# Edits to an antibody Fv against a bacterial GIY-YIG protein

The target is a bacterial GIY-YIG domain-containing protein, possibly represented here by a single domain. The modelled site combines strands bearing hydrophobic and acidic side chains, neighbouring polar loops, and lysines on helices.

Target sequence: MYYVYVLKNEEGELYIGQTSDLKARLKAHNEAKNRSTRGHRWEVVYYEAYKAKEDALDRERQLKKHGQAKRWLKQRIARSLQSST

Starting antibody Fv: VH: EVQLVESGGGLVQPGGSLRLSCAASGFTFDEYKMNWVRQAPGKGLEWVGFIRNDLNDYTTEYSTSVKGRFTISRDNSKNTLYLQMNSLRAEDTAVYYCAREAINGSLDFWGQGTLVTVSS VL: DIQMTQSPSSLSASVGDRVTITCRASSSVRTVHWYQQKPGKAPKLLIYDTSRLESGVPSRFSGSGSGTDYTLTISSLQPEDFATYYCQQSQSYPWTFGQGTKLEIK

Computed backbone of the complex, before any changes:
């Protein structure tokens, strides 16, 4: 499976990525934080899964570039975006 | 190739206004936070502020020394970052750099800078 | 605001010397970034995330540290390393820089 995911950091900033291994990718984003070698701490607040990689890549591009798609997703997951870390 | 080119610097009297521009190329501009950093002649670097990327609704942060007087904006259709400076003071005299911010908070690409001189 | 204090403010050294520049944060930070600035030029990212070299940076540069204390080391100083070096914290806004360390070659 291929995942399109949304991360949120302690400042409330969002990041969108794509991966085939979400646990490994989250660990890579956060690895420096536990030793003060990276800036922010990131948590997964949303993900979608696709069987075809190309579908995941297209969705990642849509969310990054298409303002309406991005706004509707933020509205749909508003409670997940407000969760504290 | 990432390029950042500042323009709009010059001589201005105290209390005056000036607008700086930073033309960006070689990367997807709307995906990055963009910063202004200044350096007074013979002095160190001072962060001025930034504007967040499209995903984060272009929100801004400012240093206390400029908050209320300076405004950062961007026009993603023109790949351009702006700094509107109002109520200028002599201590605002500096070279002003635009810089791209990586996800970890480092400033990985800088422009050449543009000089602003505030003098009567 | 987190203040970054560099030590020393300036130093002179010979080609081939090992040079260490320190940066102290006023409160604990997760990571520090280092910049090199040559006279008349824009700063250039040298080391990010405390210890990772930016692309194209020679391996004689290294960084280390944690908490409040961070160092930049040049293992064998070269003539082209004459510059001013800045540390930067990205823990909390405002981003702050150290006051700089001017490195002069004898």
């Amino acid at each position: 499976m291929y995942y399109v995911y949304v991360l949120k950091n302690e400042e409330g900033e969002l990041y969108i990525g794509q991966t085939s291994d979400l646990k490994a990718r989250l660990k890579a984003h956060n690895e420096a934080k536990n030793r003060s070698t990276r800036g922010h701490r990131w948590e997964v607040v949303y993900y979608e899964a696709y069987k075809a990689k190309e579908d995941a890549l297209d969705r990642e591009r849509q969310l990054k570039k298409h303002g309406q798609a991005k706004r509707w997703l933020k509205q749909r997951i508003a409670r997940s975006l407000q969760s504290s870390t | 190739e990432v390029q950042l080119v500042e323009s709009g610097g010059g001589l201005v009297q105290p209390g005056g206004s000036l607008r700086l521009s930073c033309a960006a190329s070689g990367f997807t501009f709307d995906e990055y936070k963009m910063n202004w950093v200044r350096q007074a002649p013979g002095k160190g670097l001072e962060w001025v502020g930034f504007i967040r990327n499209d995903l984060n609704d272009y929100t801004t942060e400012y240093s206390t020394s400029v908050k209320g007087r300076f405004t950062i904006s961007r026009d993603n259709s023109k790949n351009t970052l702006y700094l509107q400076m109002n109520s200028l003071r002599a201590e605002d005299t500096a070279v002003y750099y635009c810089a791209r911010e990586a996800i970890n908070g480092s400033l990985d690409f800088w422009g050449q800078g543009t000089l602003v001189t505030v003098s009567s | 605001d987190i203040q970054m204090t560099q030590s020393p403010s300036s130093l002179s050294a010979s080609v081939g010397d090992r040079v260490t520049i320190t940066c102290r944060a006023s409160s604990s930070v997760r990571t520090v970034h280092w910049y090199q600035q040559k006279p008349g030029k824009a700063p250039k990212l040298l080391i990010y995330d405390t210890s990772r070299l930016e692309s194209g940076v020679p391996s004689r540069f290294s960084g280390s540290g944690s908490g409040t204390d961070y160092t930049l080391t040049i293992s064998s100083l070269q003539p082209e390393d004459f510059a001013t070096y800045y540390c930067q914290q990205s823990q909390s806004y405002p981003w702050t820089f150290g006051q700089g360390t001017k490195l002069e070659i004898k």

Residues are numbered sequentially along each chain, without an antibody numbering scheme. All structures and changes in binding are computational predictions, and none has been confirmed by measurement. Each step edits the best design so far, called the reference, and its edits are carried forward only if the variant becomes the new reference.

Step 1. The heavy-chain edits are Phe50Met, Asp57Glu and Ile103Met. Phe50 grazes target Glu13, Asp57 forms a salt bridge with target Lys74, and Ile103 rests against target Tyr15 and Trp42. Predicted affinity is essentially unchanged, and the starting design remains the reference. Glu57 and Met103 keep the same partners, suggesting some tolerance for similar side chains. Met50 makes no stable contact, and light-chain Tyr93 loses its hydrogen bond to target Glu13.

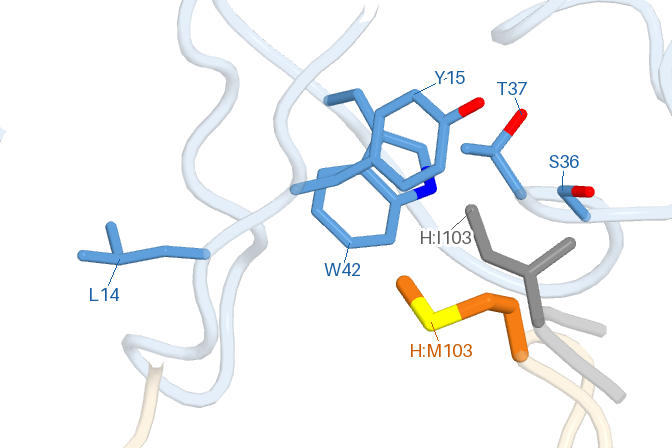
Heavy-chain Ile103Met, with the old side chain in gray, the new one in orange, and target Leu14, Tyr15, Ser36, Thr37 and Trp42 in blue. Only one of the repeated predictions is pictured each time, with dashes for its possible hydrogen bonds; the text goes by what most predictions agree on, which may be fewer bonds.

Step 2. Heavy-chain Glu31Leu and Asn56Phe are made together. Glu31 lightly touches target Lys64 and Lys65, while Asn56 lies against target Glu13 and Leu14 and hydrogen-bonds to the latter's backbone. The variant is predicted to bind far more weakly. It cannot be placed reliably on the target, so its contacts are unknown. Phenylalanine cannot supply that side-chain hydrogen bond, but either edit could be responsible.

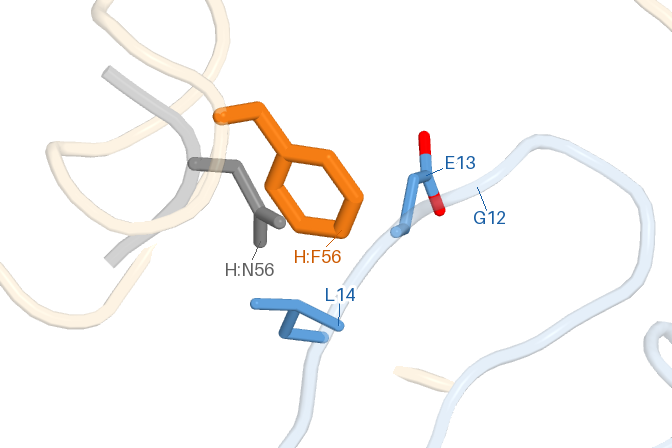
Heavy-chain Asn56Phe, overlaid on the reference pose, with target Gly12, Glu13 and Leu14.

Step 3. Heavy-chain Gly105Asp adds a side chain at a CDR-H3 position with no stable target contact. The edit is expected to enhance affinity, and the variant becomes the reference. Asp105 sits against target His40 and hydrogen-bonds to it, which probably outweighs repulsion from nearby target Glu13. Light-chain Tyr93 also switches its hydrogen bond from target Glu13 to Glu11.

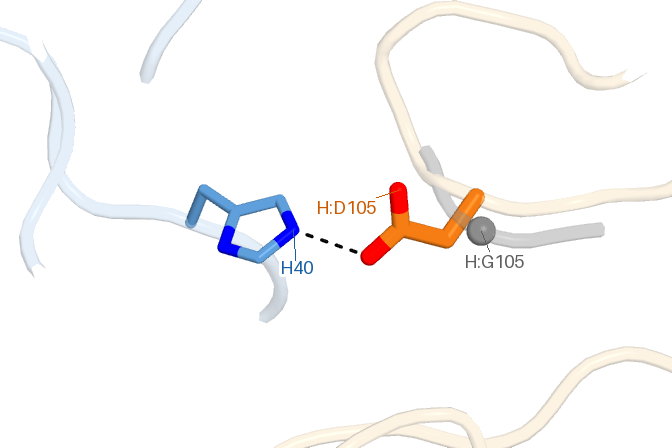
Heavy-chain Gly105Asp beside target His40.

Step 4. Heavy-chain Tyr58Gly removes a CDR-H2 ring that has no lasting contact with the target. The modelled interaction gets weaker. Gly58 makes no contact either, so the contacts do not explain the result. Glycine may loosen the loop that presents heavy-chain residues 54 to 57.

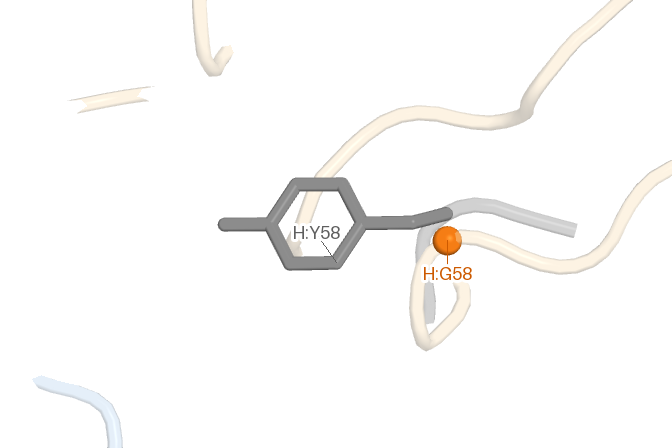
Heavy-chain Tyr58Gly, with no target residue close enough to draw.

Step 5. The edits are heavy-chain Asp54Val and Leu55Val. Asp54 forms a salt bridge with target Lys70. Leu55 nestles against target Leu14, Tyr15, Ile16 and Lys70, and its backbone hydrogen-bonds to target Lys74. The variant is expected to be a much weaker binder. Val54 cannot form the salt bridge, and Val55 keeps target Leu14 and Ile16 but loses Tyr15. Both valines now touch target Lys64. Lost charge and shorter hydrophobic reach may both contribute.

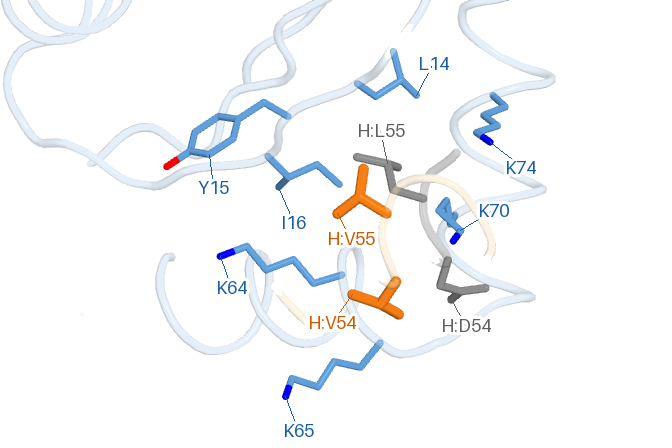
Heavy-chain Asp54Val and Leu55Val with target Leu14, Tyr15, Ile16, Lys64, Lys65, Lys70 and Lys74.

Step 6. Heavy-chain Glu31Leu and Leu55Phe accompany light-chain Gln91Leu. In this reference, Glu31 touches target Lys64 and pairs with target Lys65, Leu55 covers target Leu14 to Ile16, and Gln91 brushes target Glu11. The combination is expected to reduce affinity sharply. No dependable pose emerges, so a lost salt bridge and added bulk are only possible causes.

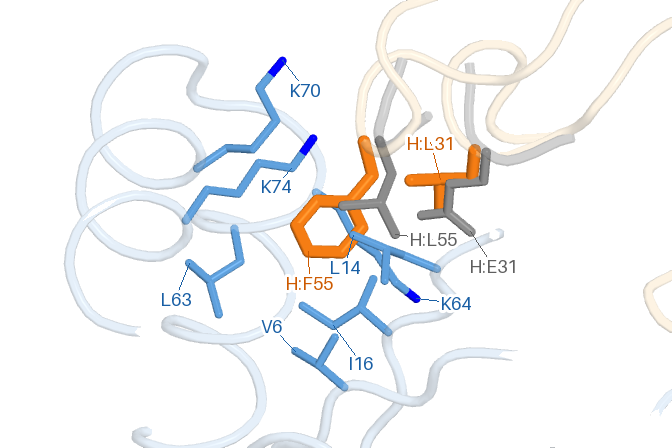
Heavy-chain Leu55Phe and Glu31Leu with target residues including Leu14, Ile16, Lys64 and Lys70.

Step 7. Heavy-chain Asp54Glu and Ile103Leu are combined with light-chain Arg52Lys. The old residues respectively pair with target Lys70, lie against target Tyr15 and Trp42, and skim target Glu31. The variant is predicted to bind more tightly, and all three edits enter the reference. Those contacts persist, and heavy-chain Glu54 now also lies along target Lys70. Its extra methylene may improve the fit, although the gain cannot be assigned to one edit.

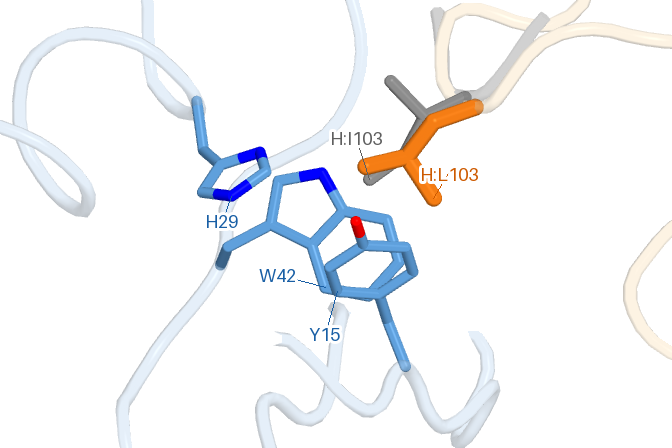
Heavy-chain Ile103Leu with target Tyr15, His29 and Trp42.

Step 8. The edits are heavy-chain Leu55Ile and Asp105Glu, with light-chain Lys52Ser. Leu55 covers target Leu14 to Ile16, Asp105 hydrogen-bonds to target His40, and Lys52 scarcely reaches target Glu31. The modelled interaction gets much weaker. Ile55 loses target Tyr15, while Glu105 keeps its hydrogen bond but lies near target Glu11 as well as Glu13. Heavy-chain Arg52 loses its salt bridge to target Glu11, and light-chain Ser52 only grazes target Lys33. Altered branching and added repulsion are both plausible causes.

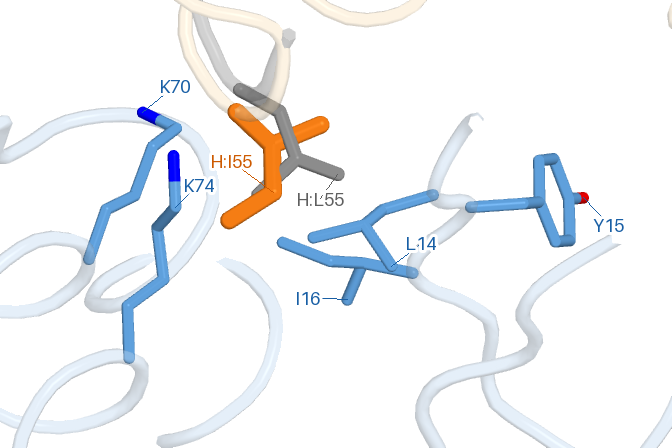
Heavy-chain Leu55Ile with target Leu14, Tyr15, Ile16, Lys70 and Lys74.

Step 9. Heavy-chain Glu101Ala and Ala102Thr change CDR-H3 residues that make no persistent target contact. The variant is expected to be a stronger binder and becomes the reference. Neither new residue engages the target, although light-chain Tyr93 now presses against target Glu11. The contacts explain little here. The edits may adjust the loop's shape or ease repulsion from the target's acidic patch.

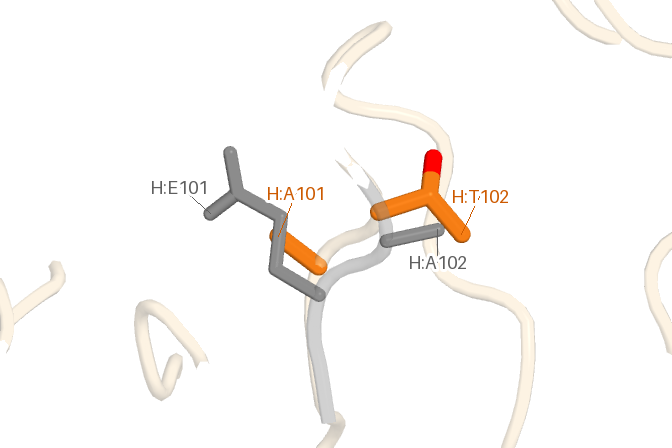
Heavy-chain Glu101Ala and Ala102Thr, with no target residue within drawing range.

Step 10. Heavy-chain Leu55Lys and Asp105Glu alter the residues that meet target Leu14 to Ile16 and target His40, respectively. The pair is expected to reduce affinity greatly. The variant's placement is too uncertain to assign contacts. A charge on a hydrophobic patch is probably costly, and Glu105 may again approach the target's glutamates.

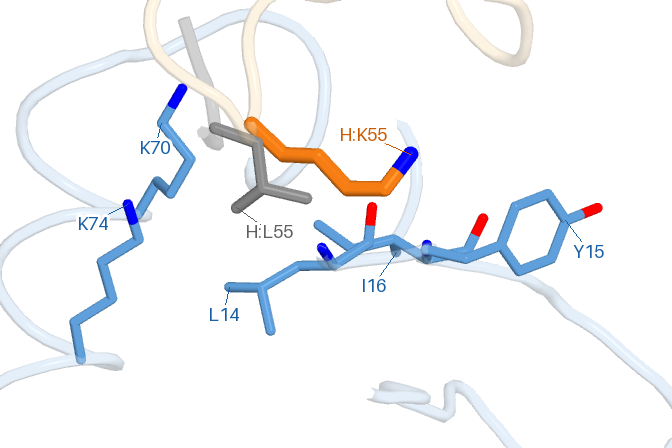
Heavy-chain Leu55Lys with target Leu14, Tyr15, Ile16, Lys70 and Lys74.

Step 11. Heavy-chain Leu55Arg and Leu103Tyr are joined by light-chain Tyr93Ser. Both leucines touch target Tyr15, Leu103 also meets target Trp42, and Tyr93 hydrogen-bonds to target Glu11. The variant is predicted to bind much more weakly. It has no reliable pose. Arginine may suit a lysine-flanked hydrophobic patch poorly, but the other edits could matter as much.

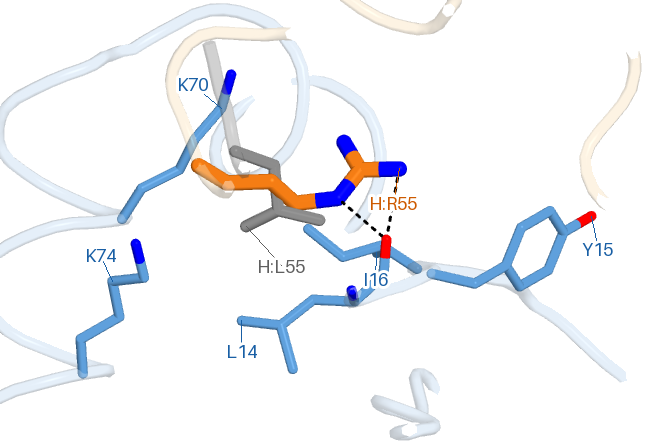
Heavy-chain Leu55Arg with target Leu14, Tyr15, Ile16, Lys70 and Lys74.

Step 12. Heavy-chain Arg52His is paired with light-chain Asp49Phe. Arg52 forms salt bridges with target Glu11 and Glu13, whereas Asp49 only brushes target Arg38 and Gly39. The modelled interaction gets far weaker. His52 hydrogen-bonds to target Glu13 but forms neither salt bridge, and Phe49 settles against target Thr37 and Gly39. The new packing apparently cannot offset the lost charge pairing, though the edits are not separated.

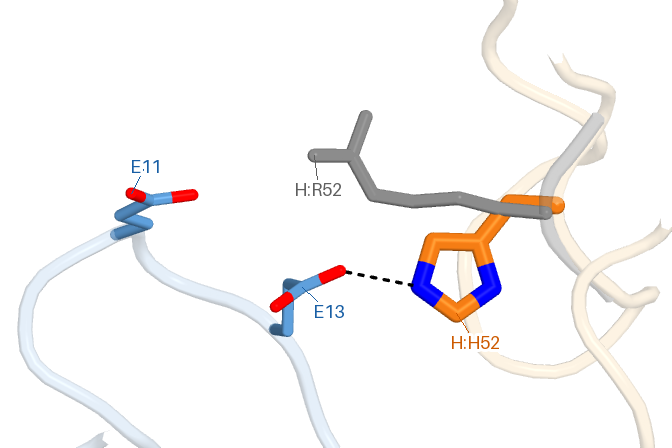
Heavy-chain Arg52His with target Glu11 and Glu13.

Step 13. Light-chain Trp95Val shrinks a CDR-L3 residue without stable target contact. The edit is expected to reduce affinity. Val95 also stays clear of the target, yet salt bridges disappear between heavy-chain Arg52 and target Glu11, and between heavy-chain Asp30 and target Lys70. Light-chain contacts shift too, suggesting that the tryptophan helps position the binding loops.

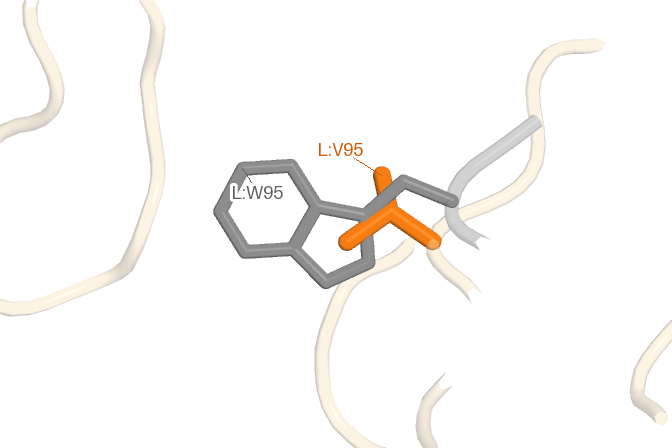
Light-chain Trp95Val, with no target residue near enough to show.

Step 14. Heavy-chain Arg52Ser alone replaces the partner of target Glu11 and Glu13. The variant is expected to be a far weaker binder. Ser52 makes no lasting contact, light-chain Tyr93 loses target Glu11, and heavy-chain Asp30 loses target Lys70. This isolates the arginine's contribution, which probably depends on both its reach and its positive charge.

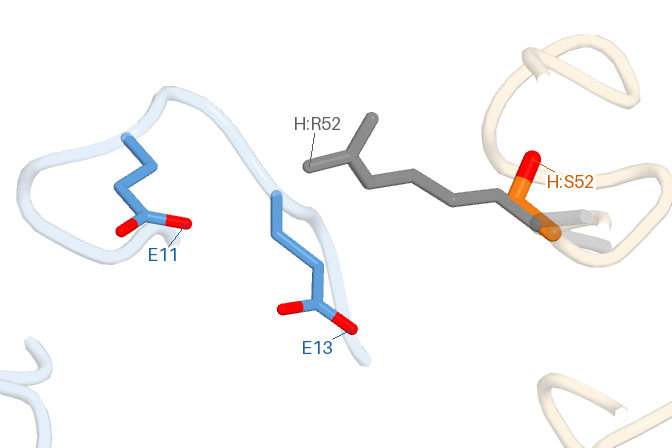
Heavy-chain Arg52Ser with target Glu11 and Glu13.

Step 15. Heavy-chain Asp57Thr accompanies light-chain Arg30Tyr and Tyr93Leu. Asp57 pairs with target Lys74, Arg30 engages target Glu10 and the backbone of target Gly39, and Tyr93 hydrogen-bonds to target Glu11. Together the edits are expected to reduce affinity markedly. Tyr30 lies along target Ser36 to Gly39, but Thr57 hardly reaches target Lys74 and Leu93 disengages. Added loop packing seems a poor exchange for these salt bridges and hydrogen bonds.

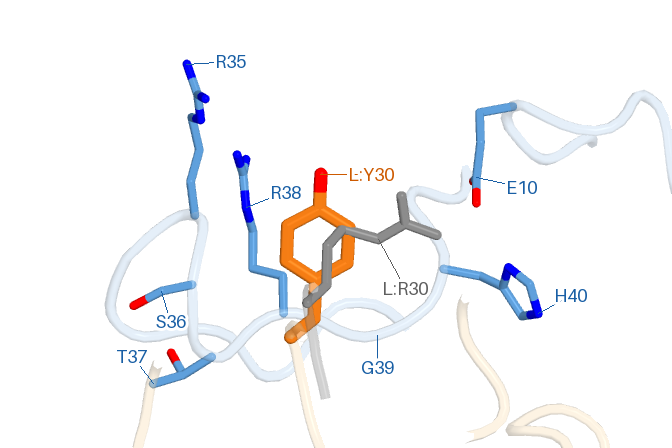
Light-chain Arg30Tyr with target Glu10 and Arg35 through His40.

Step 16. Heavy-chain Arg52Ala and Asp57Glu change the partners of target Glu11 and Glu13 and of target Lys74, respectively. The variant is predicted to bind far more weakly. Glu57 preserves its salt bridge, while Ala52 makes no stable contact and light-chain Tyr93 loses target Glu11. Given steps 1 and 14, removal of the arginine is the likelier cause.

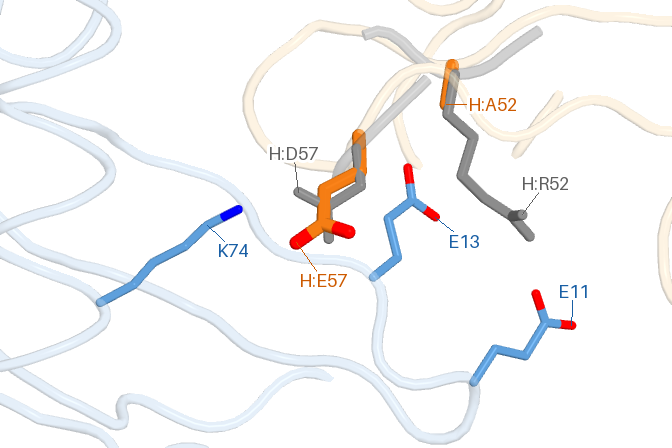
Heavy-chain Arg52Ala and Asp57Glu with target Glu11, Glu13 and Lys74.

Step 17. Heavy-chain Asp30Gly and Leu55Phe are made with light-chain Ser51Ile. Asp30 pairs with target Lys70, Leu55 covers target Leu14 to Ile16, and Ser51 has no regular partner. The modelled interaction gets weaker. Gly30 loses the salt bridge, Phe55 gains target Val6 but loses target Tyr15, and Ile51 grazes target Thr37. Either loss could account for the decline.

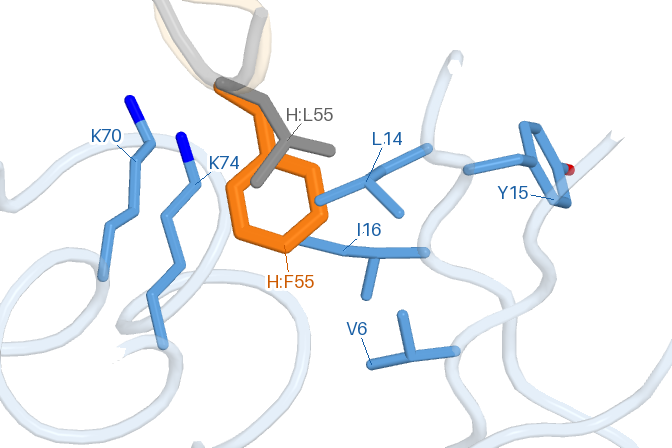
Heavy-chain Leu55Phe with target Val6, Leu14, Tyr15, Ile16, Lys70 and Lys74.

The best design overall is the reference from step 9. It carries heavy-chain Asp54Glu, Glu101Ala, Ala102Thr, Ile103Leu and Gly105Asp, plus light-chain Arg52Lys. It is predicted to bind far more tightly than the starting design, and its interface is modelled with moderate confidence.

Final antibody Fv: VH: EVQLVESGGGLVQPGGSLRLSCAASGFTFDEYKMNWVRQAPGKGLEWVGFIRNELNDYTTEYSTSVKGRFTISRDNSKNTLYLQMNSLRAEDTAVYYCARATLNDSLDFWGQGTLVTVSS VL: DIQMTQSPSSLSASVGDRVTITCRASSSVRTVHWYQQKPGKAPKLLIYDTSKLESGVPSRFSGSGSGTDYTLTISSLQPEDFATYYCQQSQSYPWTFGQGTKLEIK

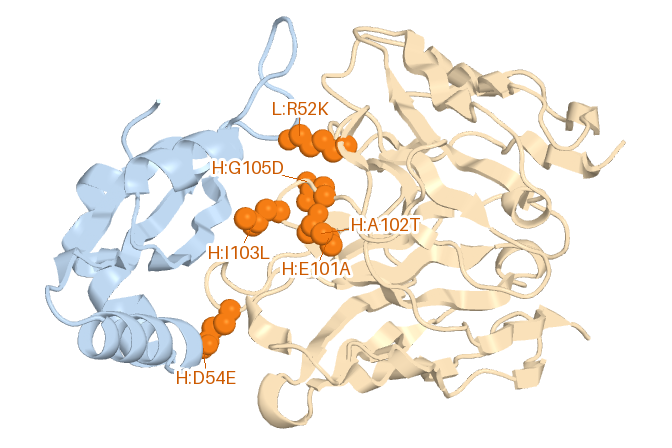
The final complex, with the target in pale blue, the binder in pale orange, and side chains that differ from the start as orange spheres.

The predictions favor a hydrophobic centre flanked by matched charges. At the centre, heavy-chain Leu55 covers target Leu14, Tyr15 and Ile16, while heavy-chain Asn56 hydrogen-bonds to that strand's backbone. Every variant replacing Leu55 is predicted to be weaker, although each also carries other edits. Heavy-chain position 103 meets target Tyr15 and Trp42 with leucine, isoleucine or methionine.

On the acidic flank, the best-supported preference is heavy-chain Arg52 against target Glu11 and Glu13, accompanied by heavy-chain Lys33 and light-chain Arg30 and Tyr93. On the basic flank, acidic side chains at heavy-chain positions 30, 31, 54 and 57 complement target Lys64, Lys70 and Lys74. Aspartate at heavy-chain position 105, facing target His40, provides the only predicted gain traced to a single edit.

The predictions argue against trading these salt bridges for neutral packing and, less directly, against placing a positive charge at heavy-chain position 55 or lengthening heavy-chain Asp105. They also favor retaining heavy-chain Tyr58 and light-chain Trp95, aromatic residues that appear to support the interface without steadily touching the target.